# Fitting a minibinder to a DUF501 domain

The site on this DUF501 domain-containing protein from Actinomycetota poses a problem of mixed chemistry. Nonpolar Pro28, Phe139, Leu140 and Val160 share the surface with charged Glu33, Arg156, Asp157 and Glu161, so a binder must cover the former without stranding the latter. All structures and outcomes here were computed, and none was measured in an assay.

Target: MSAQDRDDAAKQLGRELRGEVYLASRCPHARVEVIATSPLLDEKTPFPTLFWLTCPLLKYEVAKLENSDFRVRLKERLVSDSGFAEALEQAENRYNGEREHWAREMGKSEAGVYFEGRRGIGGTVSGGMKCLHAHLAHFLAGEANPIGADVAAAIRDCQVERCDGNCERFIKGARKS

Starting binder: SKEAYAVLIFLLMGSATDPRAREIYRRLKRLLNEGFKGSFAEALRRAGVSRSDISAVLSKEDLERLERAIDRN

Predicted complex (target, then binder):
């Protein structure tokens, strides 16, 4: 990703980016929306979260869903709908496969050992849905993800109505004082 | 218009279960990720997506929202 895209993503997240970072999704207003981060830094610290949601409006709307009964309804669906549960397992397999593939391309073939017990999307346990941000990021990166699809459907009207490309107002701590 | 392009992307994002809508979304997002900054009409042409393809996957309400965005140059 360009130096400008990297700088914009860092501002959206409110932190410096470490390691190799790639653009995974760009919003219709040409802003960074999702980044992919390397599974390992130069240090031996794993980064189990492969895709990071950087869009401030999406982060804000997803945080609202995380503070609602949305996750409770998803947990109930995982129990009652075997097709949904199977789709989540398939999404986890693709997510883990991409992390392992990337680590091998970096010459770090042992990276998979660091993710044992963290095979859930966003670095959680398998079958976890704790981080809706990670599931939406996976979906926006172009992968089938049933939780990400449900999140996207739940927030799309807010994007249609509220997104005008001037999204800095949703970044926490954007104003300096 | 860029506004119409953004509205279409957001509407298609919410239509995650229709394979036709997902394919249109994927093609349009690929253009965005490659740095496309052209018009709505140019985006459709490059993606090989017709207006009838879009109308087949959007509800009447969503089509009206898209049409309003198109009309606002």
């Amino acid at each position: 990703m360009s130096a400008q895209d990297r700088d914009d993503a860092a501002k959206q997240l409110g932190r410096e980016l470490r390691g190799e970072v790639y653009l995974a999704s760009r919003c219709p207003h040409a802003r960074v929306e999702v980044i992919a981060t390397s599974p390992l830094l130069d240090e031996k610290t794993p980064f189990p979260t492969l895709f990071w949601l950087t869009c401030p409006l999406l982060k804000y709307e997803v945080a609202k869903l995380e503070n609602s009964d949305f996750r409770v309804r998803l947990k109930e669906r995982l129990v009652s709908d075997s097709g949904f549960a199977e789709a989540l397992e398939q999404a986890e397999n693709r997510y883990n496969g991409e992390r392992e593939h990337w680590a091998r391309e970096m010459g770090k073939s042992e990276a998979g050992v660091y993710f044992e017990g963290r095979r859930g999307i966003g670095g959680t346990v398998s079958g976890g849905m704790k981080c809706l941000h990670a599931h939406l990021a996976h979906f926006l990166a172009g992968e089938a993800n049933p939780i990400g699809a449900d999140v996207a459907a739940a927030i799309r009207d807010c994007q249609v109505e509220r997104c005008d490309g001037n999204c800095e107002r949703f970044i926490k701590g954007a104003r300096k004082s | 218009s860029k506004e119409a392009y953004a509205v279409l992307i957001f509407l298609l994002m919410g239509s995650a279960t229709d394979p036709r809508a997902r394919e249109i979304y994927r093609r349009l997002k690929r253009l965005l990720n490659e740095g496309f900054k052209g018009s709505f009409a140019e985006a459709l042409r490059r993606a090989g997506v017709s207006r009838s393809d879009i109308s087949a996957v959007l509800s009447k309400e969503d089509l009206e929202r898209l049409e309003r965005a198109i009309d606002r140059n």

The 73-residue binder met the target through its first, second and fifth helices. Each trial's swaps were made on the baseline, the best design up to then.

## Trial 1: F10S+K29H

This form was predicted to perform far worse than the baseline, and could not be docked reliably. Phe10, in the first helix, had lain against target Pro28, Gln159, Val160 and Cys163. Lys29, in the second, had hydrogen-bonded to target Ser25 and the Arg26 backbone and paired with Glu33. Serine offers little nonpolar surface, and histidine lacks lysine's reach and dependable charge; either could have been responsible.

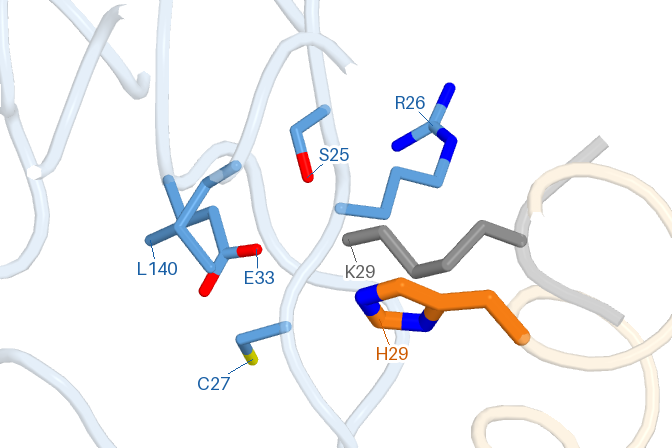
K29H near target Ser25, Arg26 and Glu33, with the old side chain gray, the new one orange and target residues blue. Dashes in these pictures mark polar contacts in a single prediction; some don't hold up in repeat predictions, and the text doesn't count them.

## Trial 2: M13W+L32Y

The modelled interaction lost much of its strength, and the binder's placement became uncertain. Met13, in the first helix, had nestled among target Leu140, Ala152, Arg156 and Gln159, while Leu32, in the second, touched Pro28. Bulky, rigid rings may not have fitted where aliphatic chains had.

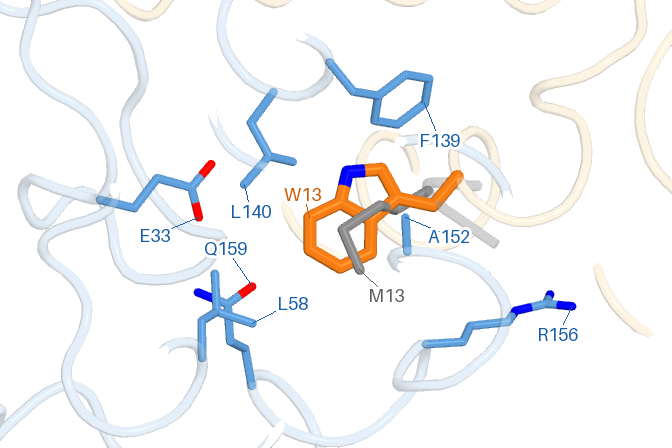
M13W among target Leu140, Ala152, Arg156 and Gln159.

## Trial 3: F10L+R65Q

According to the prediction, this variant bound far worse, with no dependable docking. Leucine kept position 10 nonpolar but gave up the ring. In the fifth helix, glutamine removed the charge with which Arg65 had bridged target Asp157 and Glu161. Either loss might have outweighed any relief of repulsion from target Arg156.

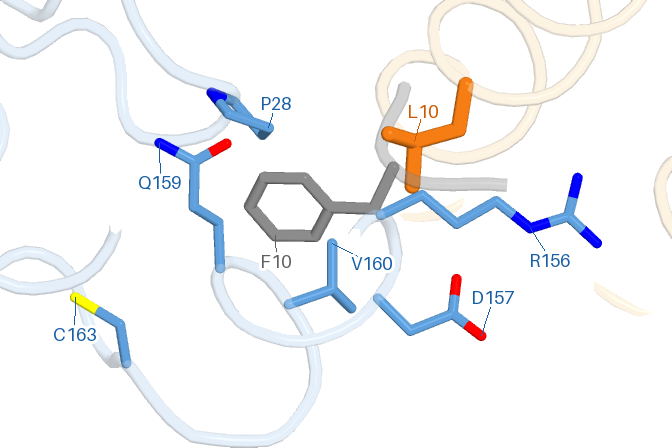
F10L beside target Pro28, Gln159 and Val160.

## Trial 4: F10W+G14W

This variant was expected to bind far less avidly, and no trustworthy complex emerged. Binder Gly14 had only grazed target Ala152, Ala153 and Arg156, but a glycine facing a helix may leave little spare room. Tryptophan there, or in place of Phe10, plausibly crowded the interface.

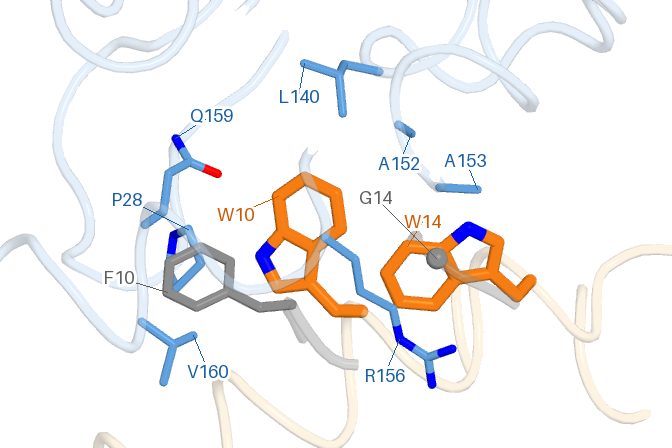
F10W and G14W near target Pro28, Ala152, Arg156 and Val160.

## Trial 5: F10H+D62S

The predicted effect was much weaker binding, with the orientation unresolved. Histidine put a smaller, polar ring where Phe10 had covered target Pro28 and Val160, and serine removed the fifth helix's salt bridge from Asp62 to target Arg156. Their costs could not be separated.

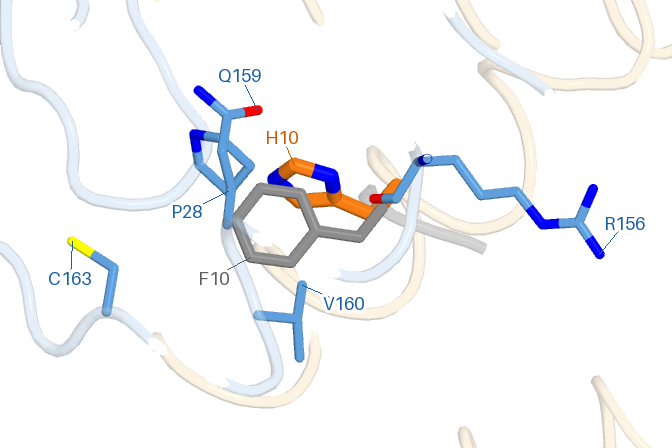
F10H beside target Pro28, Val160 and Cys163.

## Trial 6: A6R+F10R

This form performed worse than the baseline in the model. In the first helix, Ala6 had touched target Pro28 and His29; Arg6 let go of His29 but hydrogen-bonded to the Pro28 backbone. Arg10 retained Phe10's partners except Cys163, while binder Leu11 and Arg65 both slipped off target Val160. The new hydrogen bond apparently did not repay the poorer packing.

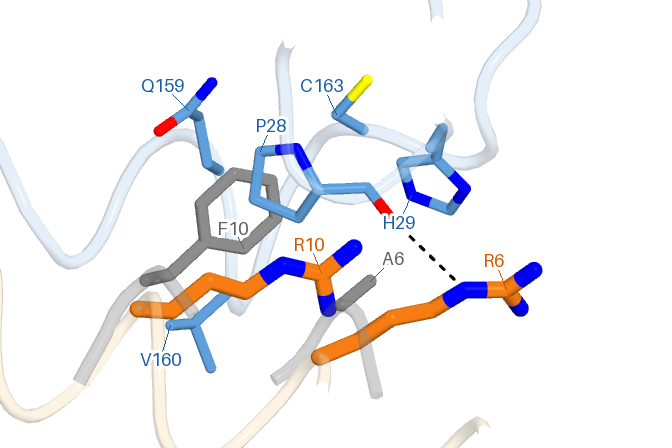
A6R and F10R near target Pro28, His29 and Val160.

## Trial 7: M13R+K29M

The computed interaction gained strength, and both swaps entered the baseline. Arg13 kept methionine's contact with target Leu140, formed a salt bridge to Glu33, and hydrogen-bonded to Gln159 and the Arg26 backbone. Met29 gave up lysine's polar bonds and simply rested on target Ser25 and Arg26.

In effect, the charge serving target Glu33 moved from the second helix to the first, so the swaps may have depended on each other. The binder also shifted, letting its Arg22 and Tyr25 hydrogen-bond to the backbones of target Phe139 and Leu140, respectively.

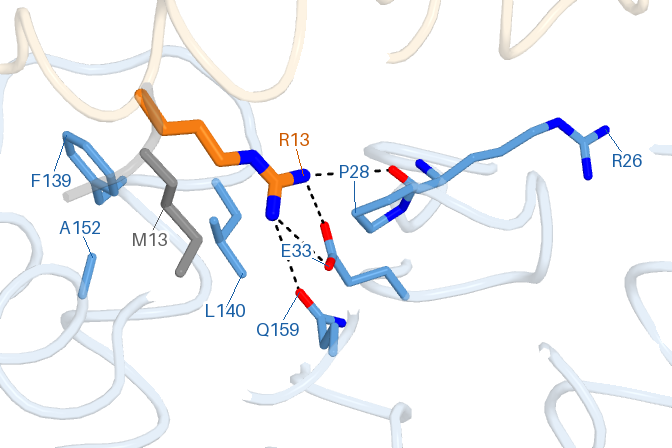
M13R among target Arg26, Glu33, Leu140 and Gln159.

## Trial 8: R13K+R26Q

The prediction had this variant binding far worse, without a credible placement. Lysine preserved the charge at position 13, but not the branched guanidinium suited to serving several polar partners at once. In the second helix, the binder's own Arg26 had hydrogen-bonded to the backbone of target Gly142, which the shorter glutamine may not have reached.

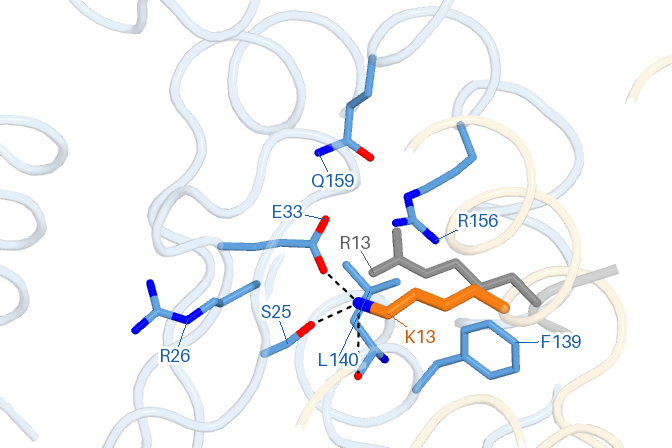
R13K near target Arg26, Glu33 and Gln159.

## Trial 9: A16K+R26V+L32R

This variant was expected to bind far less avidly, and it docked differently. Ala16, in the loop after the first helix, had touched target Phe139 and Ala149; Lys16 instead paired with Asp150, close to positively charged Arg77. Binder Val26 lost the hold on target Gly142, and Arg32 left target Arg26 to sit near Arg156. One new salt bridge seemed poor compensation for lost contacts and repulsion between like charges.

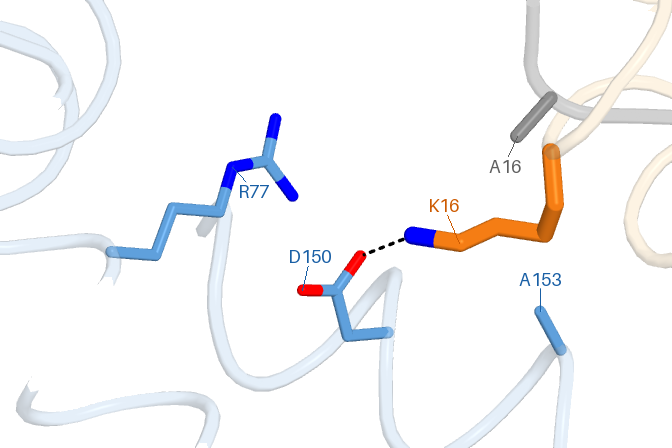
A16K near target Arg77, Asp150 and Ala153, with the old binder laid onto the new pose.

## Trial 10: R22F+L32V

The predicted effect was stronger binding, and these second-helix swaps were carried forward. Phe22 surrendered arginine's hydrogen bond to the target Phe139 backbone, but lay against that residue and Ala144, a patch that should suit an aromatic ring. The smaller Val32 met target Ala30 instead of Arg26.

Binder Ala6, Ile9 and Phe10 gained packing at target Pro28 and His29, although Arg13 and Tyr25 lost their bonds to the target backbone. Better nonpolar fit may have outweighed those losses.

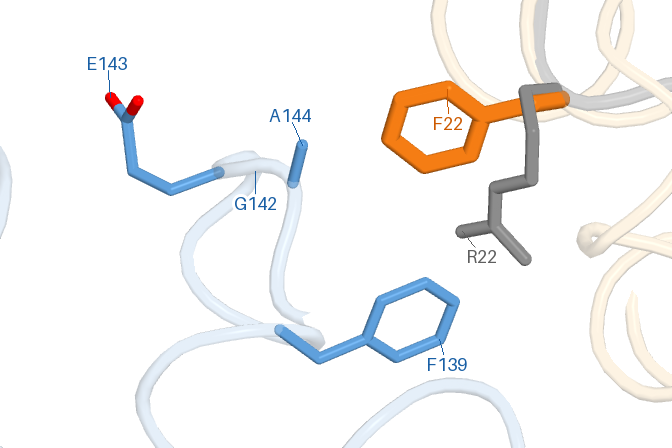
R22F against target Phe139 and Ala144, with the old binder laid onto the new pose.

## Trial 11: Y5I+L11E+E34D

This form was predicted to perform far worse, and its position on the target was doubtful. Glutamate replaced Leu11, which had touched target Val160 from the first helix. Neither binder Tyr5 nor Glu34 had a lasting target partner, so the contacts offered little explanation. Isoleucine and aspartate both favor helices less than many residues do, and an effect on the fold was possible.

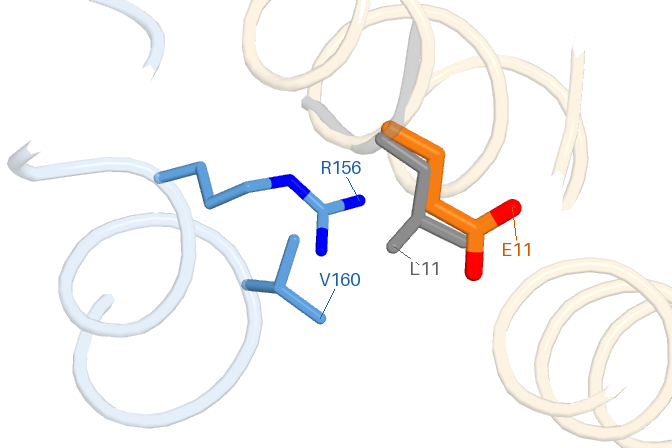
L11E near target Arg156 and Val160.

## Trial 12: I9L+L11E+S15A

The modelled interaction gained strength, making this the baseline. Leu9 covered target Pro28 as isoleucine had. Glu11 left Val160 and only brushed Arg156, while Ala15 dropped serine's faint contact with that arginine. Binder Val7 now reached Val160 and Phe22 added Glu143, though Phe10 lost Cys163.

These changes did not clearly explain the gain; leucine and alanine may have steadied the first helix. Glu11 was evidently tolerable, so it alone could not account for the preceding result.

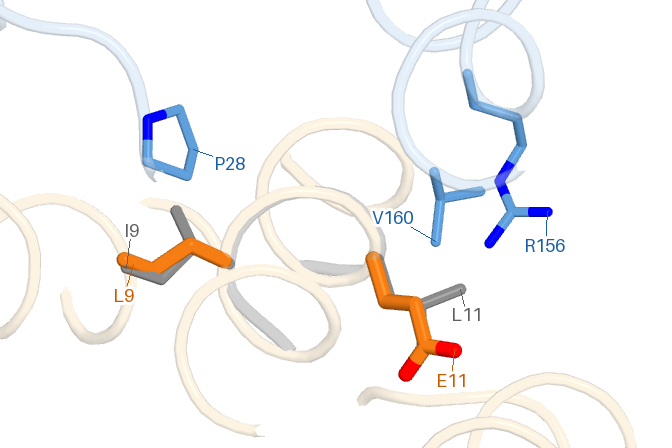
I9L and L11E near target Pro28, Arg156 and Val160.

## Trial 13: L9I+R13Q

According to the prediction, this variant bound far worse and could not be placed with confidence. Isoleucine had served at position 9 in earlier baselines, so suspicion fell on Gln13. Shorter and neutral, it could not reproduce arginine's salt bridge to target Glu33, and Lys29 was no longer there to supply one.

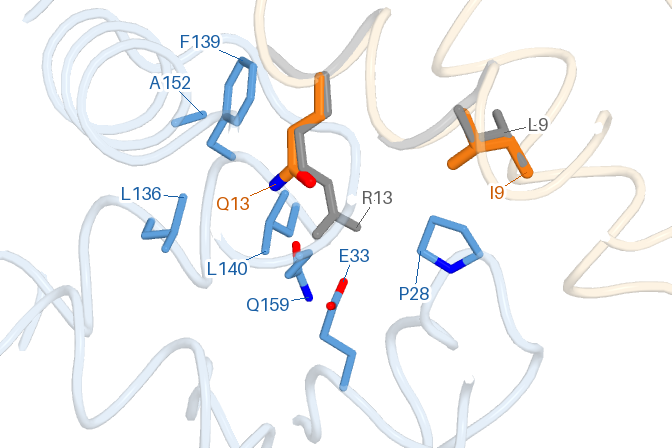
L9I and R13Q near target Pro28, Glu33 and Gln159, with the variant laid onto the earlier design's pose.

## Trial 14: F10R+G14E

This variant was expected to bind far less avidly, with no well-defined complex. Arginine displaced the ring covering target Pro28, His29, Gln159 and Val160. Since Arg10 had allowed docking in trial 6, albeit in another background, glutamate may have added harm by crowding the target helix beside Gly14.

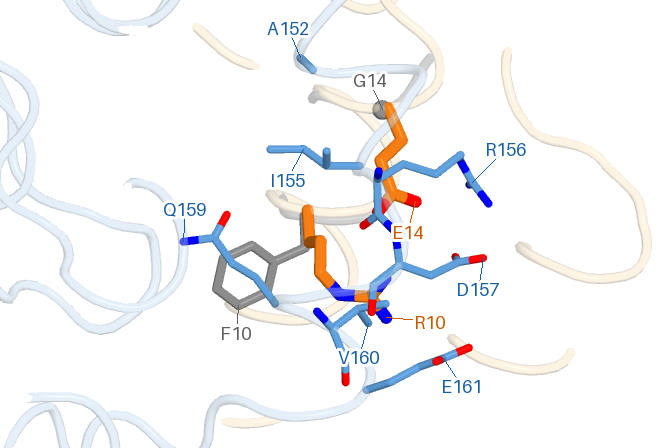
F10R and G14E near target Ala152, Arg156 and Val160, with the variant laid onto the earlier design's pose.

## Trial 15: L9Q+E11L

The computed effect was much weaker binding, and the docking was again unreliable. Leu11 merely restored a residue that earlier baselines had accommodated. The more probable cause was Gln9, which put a polar amide where leucine had covered the ring of target Pro28.

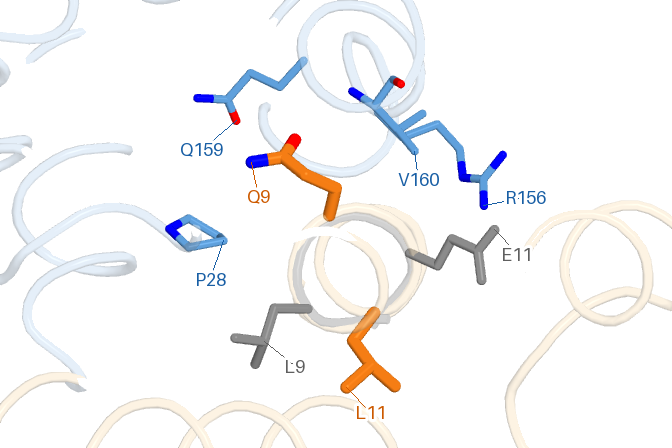
L9Q and E11L near target Pro28, Arg156 and Val160, with the variant laid onto the earlier design's pose.

## The final design

The best design came from trial 12 and carried I9L+L11E+M13R+S15A+R22F+K29M+L32V. It was predicted to bind far better than the start, through a confidently modelled interface.

Final binder: SKEAYAVLLFELRGAATDPRAFEIYRRLMRLVNEGFKGSFAEALRRAGVSRSDISAVLSKEDLERLERAIDRN

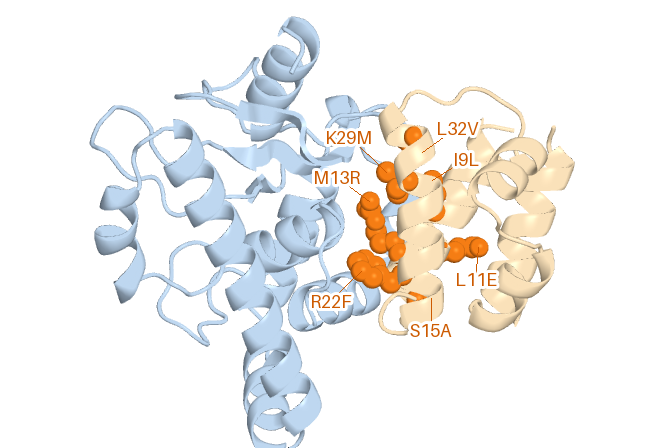
The final complex, with the target pale blue, the binder pale orange and side chains that differ from the start as orange spheres.

## What this target wants

Because swaps always came in groups, individual preferences remain inferences. The predictions favor nonpolar cover around target Pro28, His29 and Val160, supplied by binder Ala6, Val7, Leu9, Phe10 and Met29. They also favor an aromatic ring at position 22 against target Phe139 and Ala144, and a compact Val32 at Ala30.

The favored polar anchor is binder Arg13, reaching past target Leu140 to Glu33 and Gln159. Binder Arg26 and Asn33 bond to the target backbone, while Asp62 pairs with target Arg156, and Arg65 with Asp157 and Glu161.

The predictions argue against replacing Phe10, enlarging Gly14, making position 9 polar, shortening binder Arg13 or Arg26, or bringing further positive charge near target Arg156 and Arg77.